Interviewer: The target is a bacterial peptidase A2 domain-containing protein, with this sequence: MGHIMSNIAIKGEKGEQTLTEILVDTGATYTVLSPEVVKEVGAMKASFTTDVELGDGRKVKAAVYLASASIDGREGPVIILSFEGAKEVIGVQTLESLGLKLDPTTGKLKATRPKGVAYFYNMSCSISKKL

The starting minibinder is: SSEEEEAGKVEVEEEEVGNTFRATIKMSPYKAQLYATLFMDLAELPEETLRISLYETKDGFAEIKVEVFVSQKEMVEVVRQVVKFAKFMAKQ

Predicted starting complex, target first:
């Protein structure tokens, strides 16, 4: 099975950029994009950073951004991590926002819900700091 | 159309109630599910406390209610940033 690649459009306050042949990495929770991309589209920078461990064991501080992402006519809000020298990947959070998942038997993205349809439900939940 | 414009609207009320900052966000059911999930994903990055509820309203919209402690200054700012982002995207 080869690498899974996808085009993705990223939209922020300044405009939209379509990135081509970006690796889909189901081992990554969040999409990672270069500082140049997030700056050019004007992705909205969040007020906090997070630590990311690179493949070689180094830890870097990543900026956190909000943007809109689009693949194959599916659009949703996404979290983007960004730092200098980042290897660009599409993460699981983006796929879930777009209603997509990786189909391991075909090596392609497949829909988990119809376009423009959310499986709505009434809910209440809390997220708490772990000790 | 007028119905399409109303379906795209994002209406927000922000308030402090005791030690809690609350944002109440009304939007289409489709967007509300996506943004509720976004709030939950964002809160996990700093591992801060957040309470969220999502309810369908009788007029065919949905309502997200997000609550964070006022002492969690970064989370209050994140909630404000997501609200600002959602409003910006609604104008697109």

Designer: All structures and binding effects here are computed and would need experiments to confirm them.

Interviewer: The first mutant carries E77D and M89L in the binder's third helix, where Glu77 rests on target Ser47 and Met89 on Ser68. What happens?

Designer: Predicted binding is about the same, so the parent stays. Leu89 still reaches target Ser68, while the shorter Asp77 only grazes Ser47, suggesting that contact matters little.

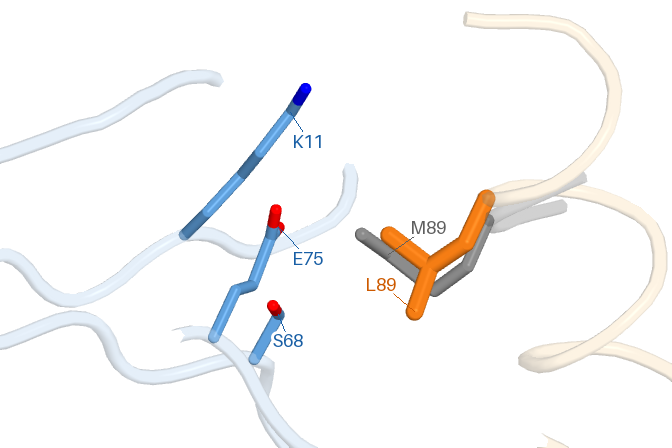
M89L beside target Lys11, Ser68 and Glu75, with the old side chain gray, the new one orange and the target blue. In every panel, a dashed line is a polar contact in that particular model; the text follows the consensus of the predictions, so the two can differ.

Interviewer: What about Y30Q, L38V and Q92D? Binder Tyr30 hydrogen-bonds to the target's Glu75 backbone and covers Gly116, Val117 and Ala118. Leu38 meets target Pro77 and Ile79, and Gln92 meets Lys11.

Designer: Predicted affinity falls. Val38 keeps its partners, but Gln30 hardly reaches target Ala118, and Asp92 hardly reaches Lys11. Lost packing may be responsible, though no mutation is isolated.

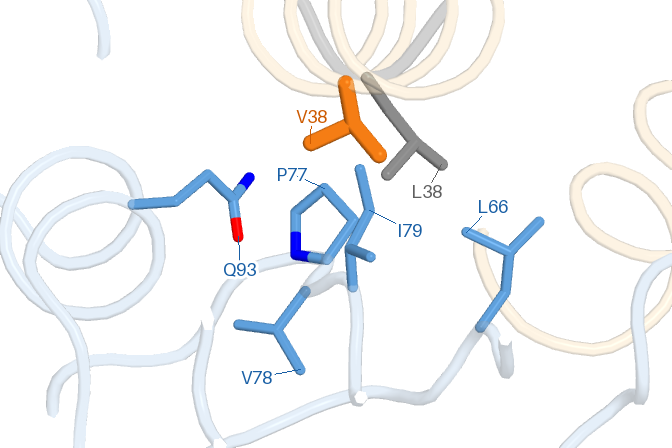
L38V with target Leu66, Pro77, Val78, Ile79 and Gln93.

Interviewer: And L50Q, R51G and L54A, in the binder's third strand? Leu50 and Leu54 pair through their backbones with target Ile127 and Met123. Leu54 also packs against Phe120 and Met123, while Arg51 skims Cys125 and Ser126.

Designer: Computed binding goes down sharply, and no reliable pose emerges. Alanine removes hydrophobic bulk and glycine loosens strands, so together these changes may undermine the pairing.

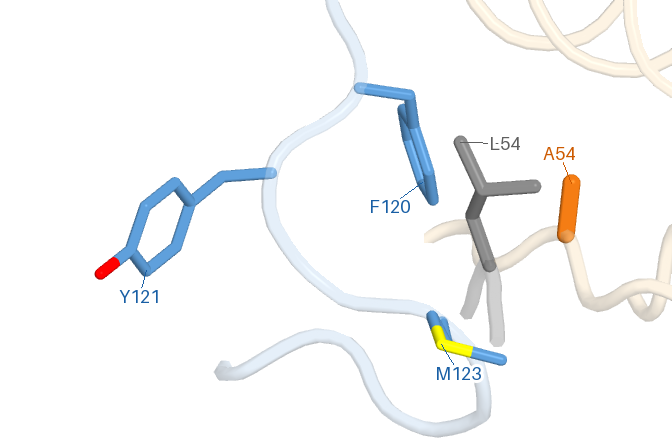
L54A with target Phe120, Tyr121 and Met123.

Interviewer: How about E47W and Q81Y? Binder Glu47 brushes target Lys129, while Gln81 hydrogen-bonds to the Lys45 and Ser47 backbones and touches Ala46.

Designer: The predicted effect is neutral. Trp47 stays peripheral, and Tyr81 packs against target Met44, Lys45, Ala46 and Leu66, adding backbone hydrogen bonds. Losses elsewhere, including at target Phe48 and Phe120, may offset that.

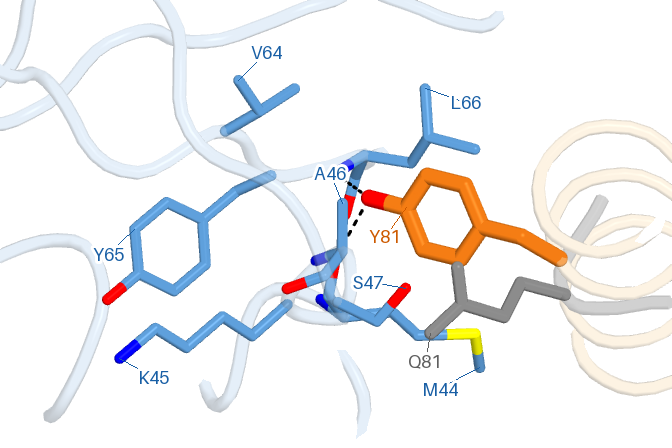
Q81Y with target Met44 through Ser47, Val64 and Leu66.

Interviewer: Take Y30W, Y35F and E56W. Binder Tyr30 lies by target Glu75 and Gly116 through Ala118, Tyr35 on Pro77, and Glu56 against Phe120, with its backbone bonded to Asn122.

Designer: This mutant is far inferior by the score, and its placement is too uncertain to read contacts. Two bulky tryptophans might crowd the interface, but that is conjecture.

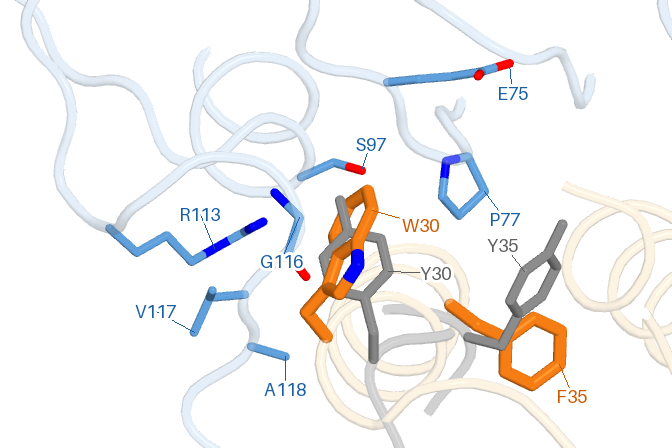
Y30W and Y35F laid onto the parent's pose, near target Glu75, Pro77 and Gly116 through Ala118.

Interviewer: What of Y30L with L34Q? Binder Tyr30 has that hydrogen bond and packing, and Leu34 sits on target Pro77.

Designer: Predicted binding is stronger, and this becomes the parent. Leu30 gives up the bond but still covers target Gly116 and Ala118. Gln34 keeps Pro77 and hydrogen-bonds to the Glu75 and Ser97 backbones. The two plausibly divide the work, leucine supplying nonpolar surface and glutamine's amide satisfying the target's backbone.

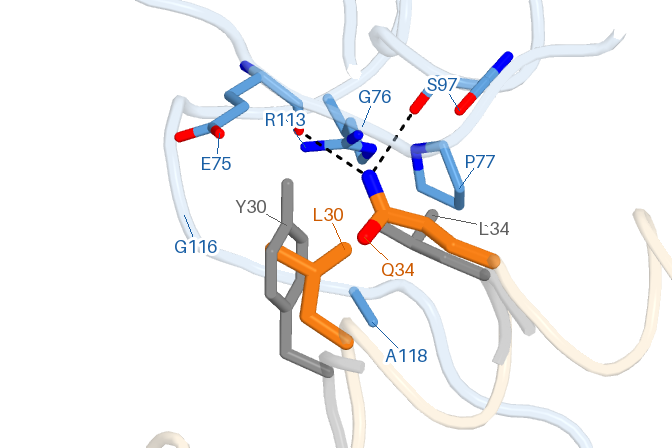
Y30L and L34Q with target Glu75, Pro77, Ser97, Gly116 and Ala118.

Interviewer: From there, Q34Y, D41T and L50R? Binder Gln34 makes those backbone bonds, Asp41 touches target Gln93 and bonds through its backbone to target Tyr30, and Leu50 pairs with Ile127.

Designer: Predicted affinity falls steeply. Tyr34 touches more of the target but loses the Ser97 bond, and Thr41 loses the bond to target Tyr30. Arg50 still pairs. The extra packing may not compensate for the missing hydrogen bonds.

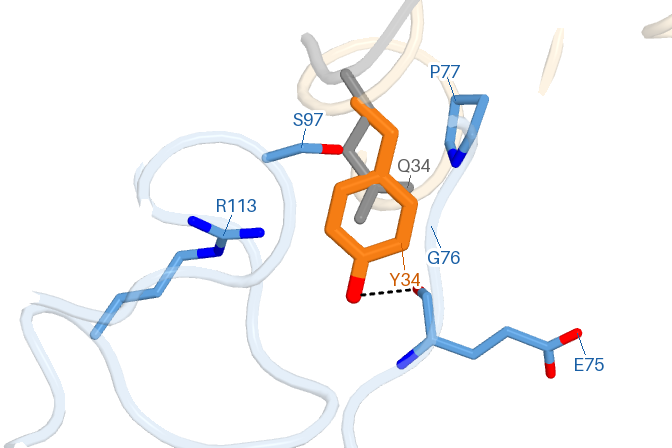
Q34Y with target Glu75, Gly76, Pro77, Ser97 and Arg113.

Interviewer: Consider two charge reversals, E44K and E77K. Binder Glu44 skims target Tyr30 and Ile127, and Glu77 rests on Ser47.

Designer: Computed binding holds level. Lys44 grazes target Tyr30 and Lys77 retains Ser47. Neither has a charged partner, which probably explains the tolerance.

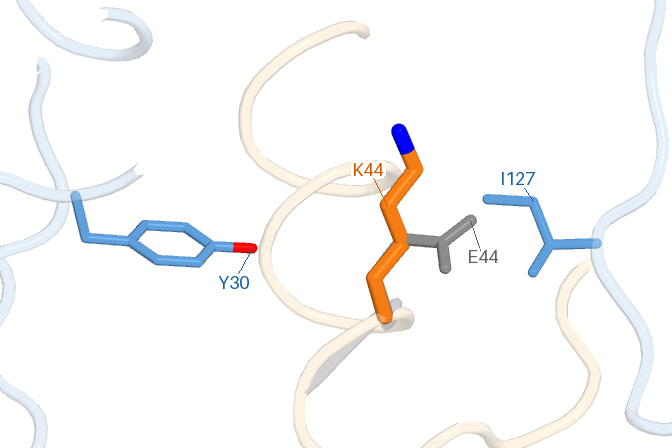
E44K with target Tyr30 and Ile127.

Interviewer: And P29I with E47D? Binder Pro29 leans on target Phe120, and Glu47 just reaches Lys129.

Designer: It is comparable by the score. Ile29 keeps target Phe120, while Asp47 touches Lys130 and hydrogen-bonds to its backbone. A bond so near the target's chain end may be worth little.

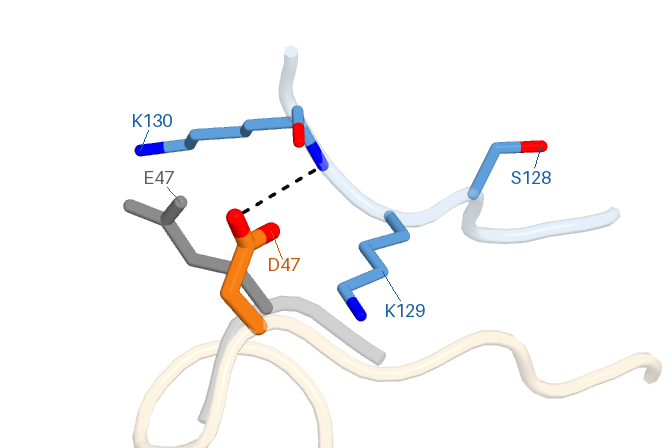
E47D with target Ser128, Lys129 and Lys130.

Interviewer: What do T49D, R51K and F88I do? Binder Thr49 touches target Ser128 and bonds to the Lys129 backbone, Arg51 skims Cys125 and Ser126, and Phe88 meets Glu13.

Designer: Predicted affinity is essentially unchanged. Each replacement keeps its predecessor's contacts, suggesting these positions have some latitude.

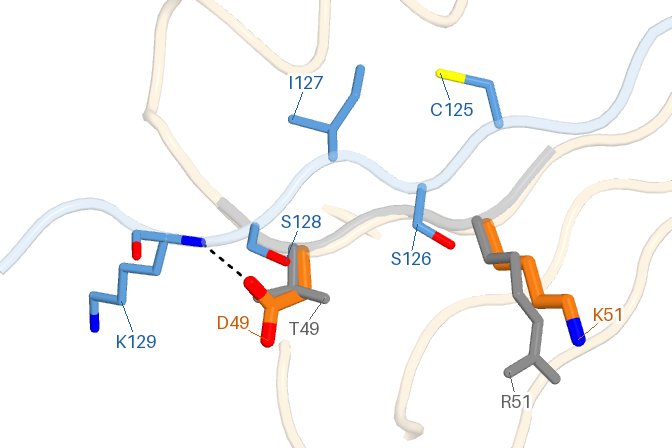
T49D and R51K along target Cys125 through Lys129.

Interviewer: How do L45M and L54D fare? Binder Leu45 nestles among target Tyr30, Phe48, Thr50 and Val64. Leu54 packs against Phe120 and Met123 and pairs with the latter's backbone.

Designer: The predicted effect is negative. Met45 keeps its partners and adds target Ile79, but Asp54 loses both packing and pairing, merely brushing Cys125. A charge in that hydrophobic spot is the likelier culprit.

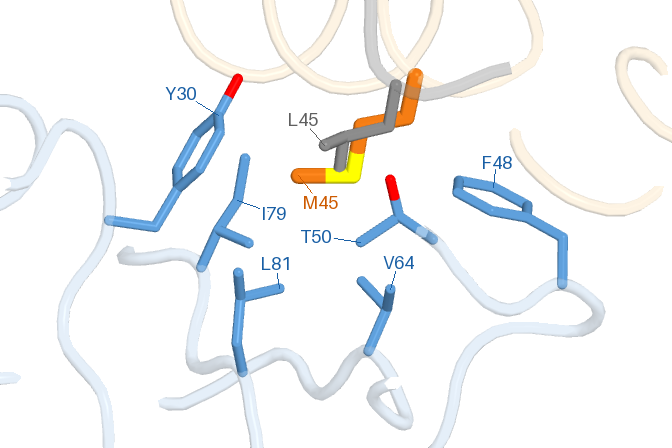
L45M with target Tyr30, Phe48, Thr50, Val64, Ile79 and Leu81.

Interviewer: What about E44N and A62F? Binder Glu44 lightly touches target Tyr30 and Ile127, and Ala62 sits against Phe120.

Designer: Predicted binding is weaker. Asn44 remains marginal. Phe62 leaves target Phe120 and only grazes Asn122, and binder Glu56 loses Phe120 too. The ring probably needs more room than this site offers.

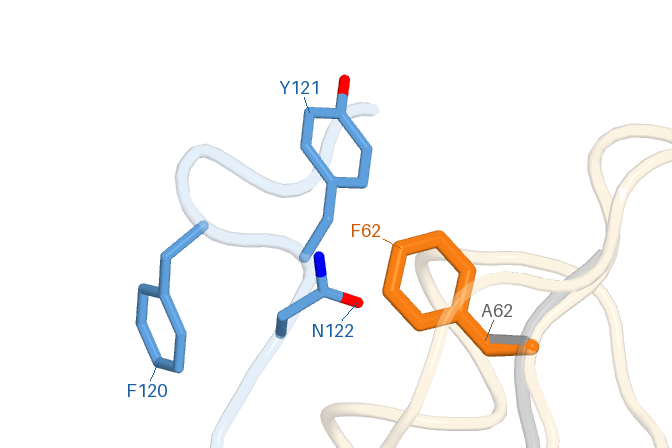
A62F with target Phe120, Tyr121 and Asn122.

Interviewer: Now L42V, L50F and M89K. Binder Leu42 contacts target Leu66 and Ile79, Leu50 pairs with Ile127, and Met89 touches Gly12.

Designer: Computed binding goes down substantially. Val42 loses target Leu66, while Phe50 keeps the pairing and packs against Ile127. Lys89 forms a salt bridge with target Glu75 but approaches the like-charged Lys11. Reduced packing and repulsion could both contribute. Leu50 has also changed in three mutants with large predicted losses, though its contacts don't explain that pattern.

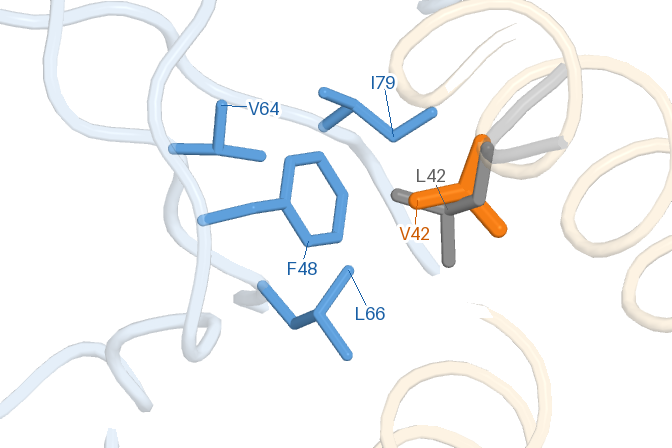
L42V with target Phe48, Val64, Leu66 and Ile79.

Interviewer: And Y35F with I52P? Binder Tyr35 rests on target Pro77, and Ile52 both packs and pairs with Cys125.

Designer: That is inferior by the score. Phe35 retains target Pro77, but Pro52 loses the Cys125 hydrogen bond and nearly all contact. Proline has no backbone NH to donate and fits strands poorly, so it probably disrupts the shared sheet.

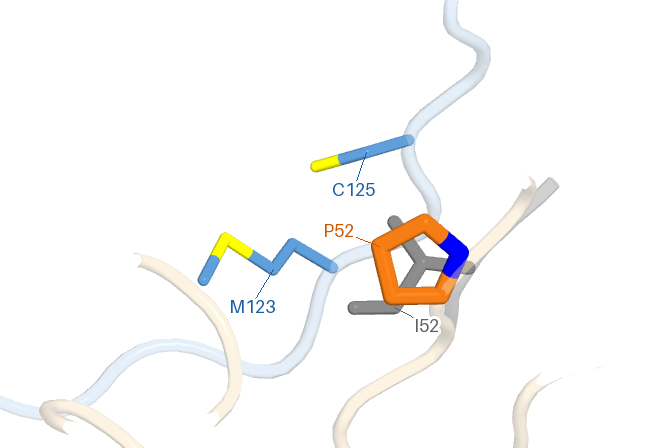
I52P with target Met123 and Cys125.

Interviewer: Suppose T49D and F88I accompany Y55E. Binder Thr49 meets target Ser128 and Lys129, Phe88 meets Glu13, and Tyr55 lies on Asn122.

Designer: Predicted binding stays about level. Asp49 and Ile88 again preserve their contacts, while Glu55 largely lets go of target Asn122. That contact seems dispensable, although a new salt bridge from binder Glu48 to target Lys129 might compensate.

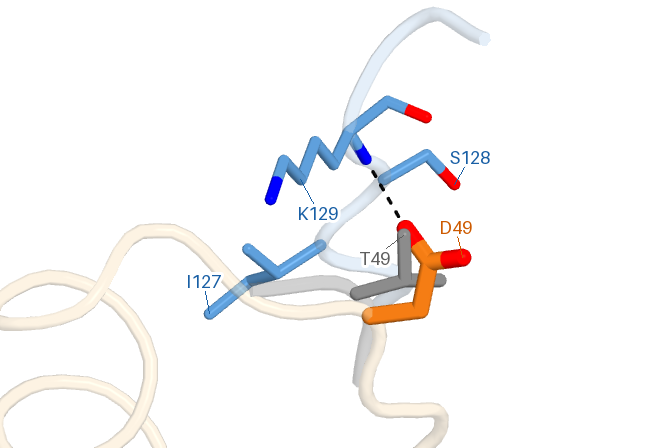
T49D with target Ile127, Ser128 and Lys129.

Interviewer: How about L38Y, A62M and F85Y? Binder Leu38 covers target Pro77, Val78 and Ile79, Ala62 touches Phe120, and Phe85 covers Met44, Leu66 and Ala67.

Designer: Predicted affinity falls. Tyr38 adds a hydrogen bond to the target's Val78 backbone, and Tyr85 bonds to the Lys11 and Ser68 backbones but loses Leu66. Met62 trades target Phe120 for Tyr121. Both larger residues at 62 lose Phe120, hinting that it needs to stay small.

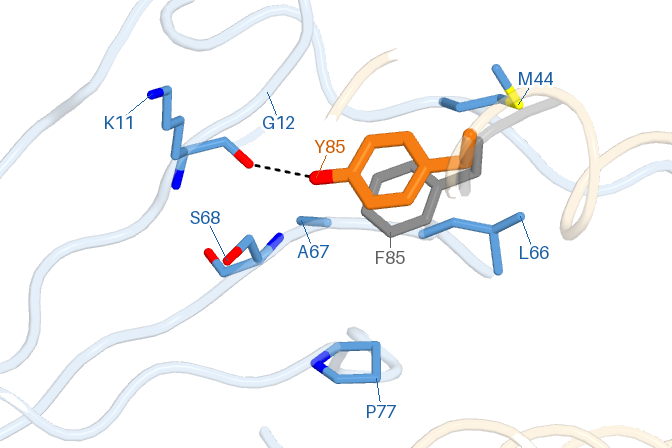
F85Y with target Lys11, Met44, Leu66, Ala67 and Ser68.

Interviewer: What about D41N, L45M and P46M? Binder Asp41 bonds through its backbone to target Tyr30 and touches Gln93. Leu45 sits among target Tyr30, Phe48, Thr50 and Val64, and Pro46 rests on Phe48.

Designer: Computed binding goes up, making this the parent. Asn41 keeps the backbone bond but leaves target Gln93, and Met46 retains Phe48. Met45 extends to target Ile79 and Leu81, so its long, flexible chain may fill the pocket better. Still, the three share the credit, and L45M also appeared with L54D, where predicted binding weakened.

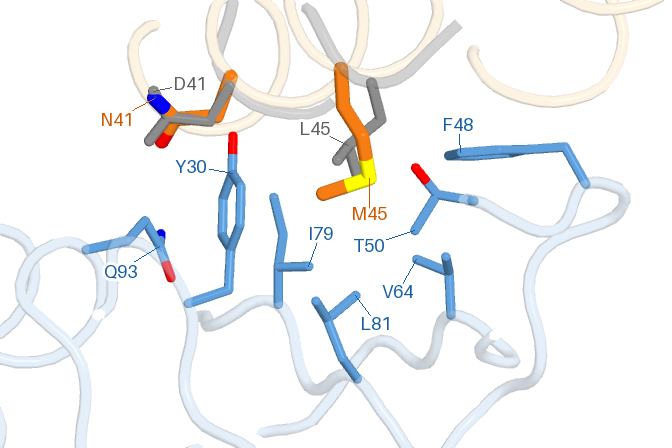
L45M and D41N with target Tyr30, Phe48, Thr50, Val64, Ile79, Leu81 and Gln93.

Interviewer: Which design is best overall?

Designer: That one, which is superior to the start by the score and has a confidently predicted interface. It carries Y30L, L34Q, D41N, L45M and P46M: SSEEEEAGKVEVEEEEVGNTFRATIKMSPLKAQQYATLFMNLAEMMEETLRISLYETKDGFAEIKVEVFVSQKEMVEVVRQVVKFAKFMAKQ

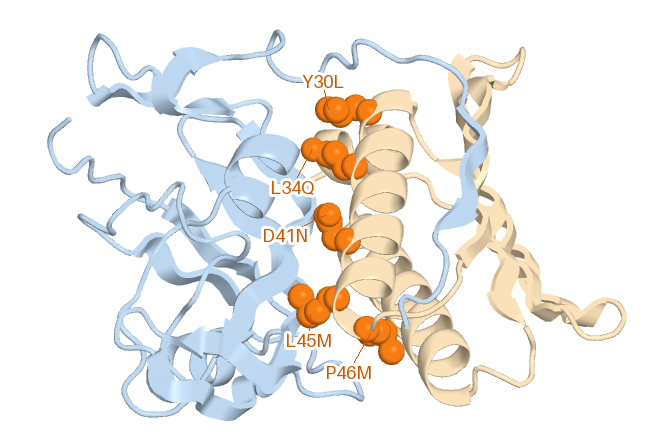
The final complex, with the target pale blue, the binder pale orange and the changed side chains as orange spheres.

Interviewer: So what does this target want from a binder?

Designer: The predictions favor an intact strand, with binder Leu50, Ile52 and Leu54 pairing with target Ile127, Cys125 and Met123. Around target Phe120, they favor a hydrophobic residue at binder position 54 and a small one at 62.

On the binder's second helix, they favor Leu30 over target Gly116 and Ala118, combined with Gln34 bonding to the Glu75 and Ser97 backbones. Binder Leu38, Leu42 and Met45 cover the hydrophobic patch around target Phe48 and Ile79, with Met45 best supported alongside Asn41 and Met46. On the third helix, Phe85 covers target Met44, Leu66 and Ala67.

Binder positions 44, 47, 49, 77 and 88 look permissive, and extra contacts alone do not guarantee stronger predicted binding. The predictions argue against proline or glycine in the pairing strand, charge at 54, bulk at 62 and possibly lysine near target Lys11, though each of those changes came with other mutations.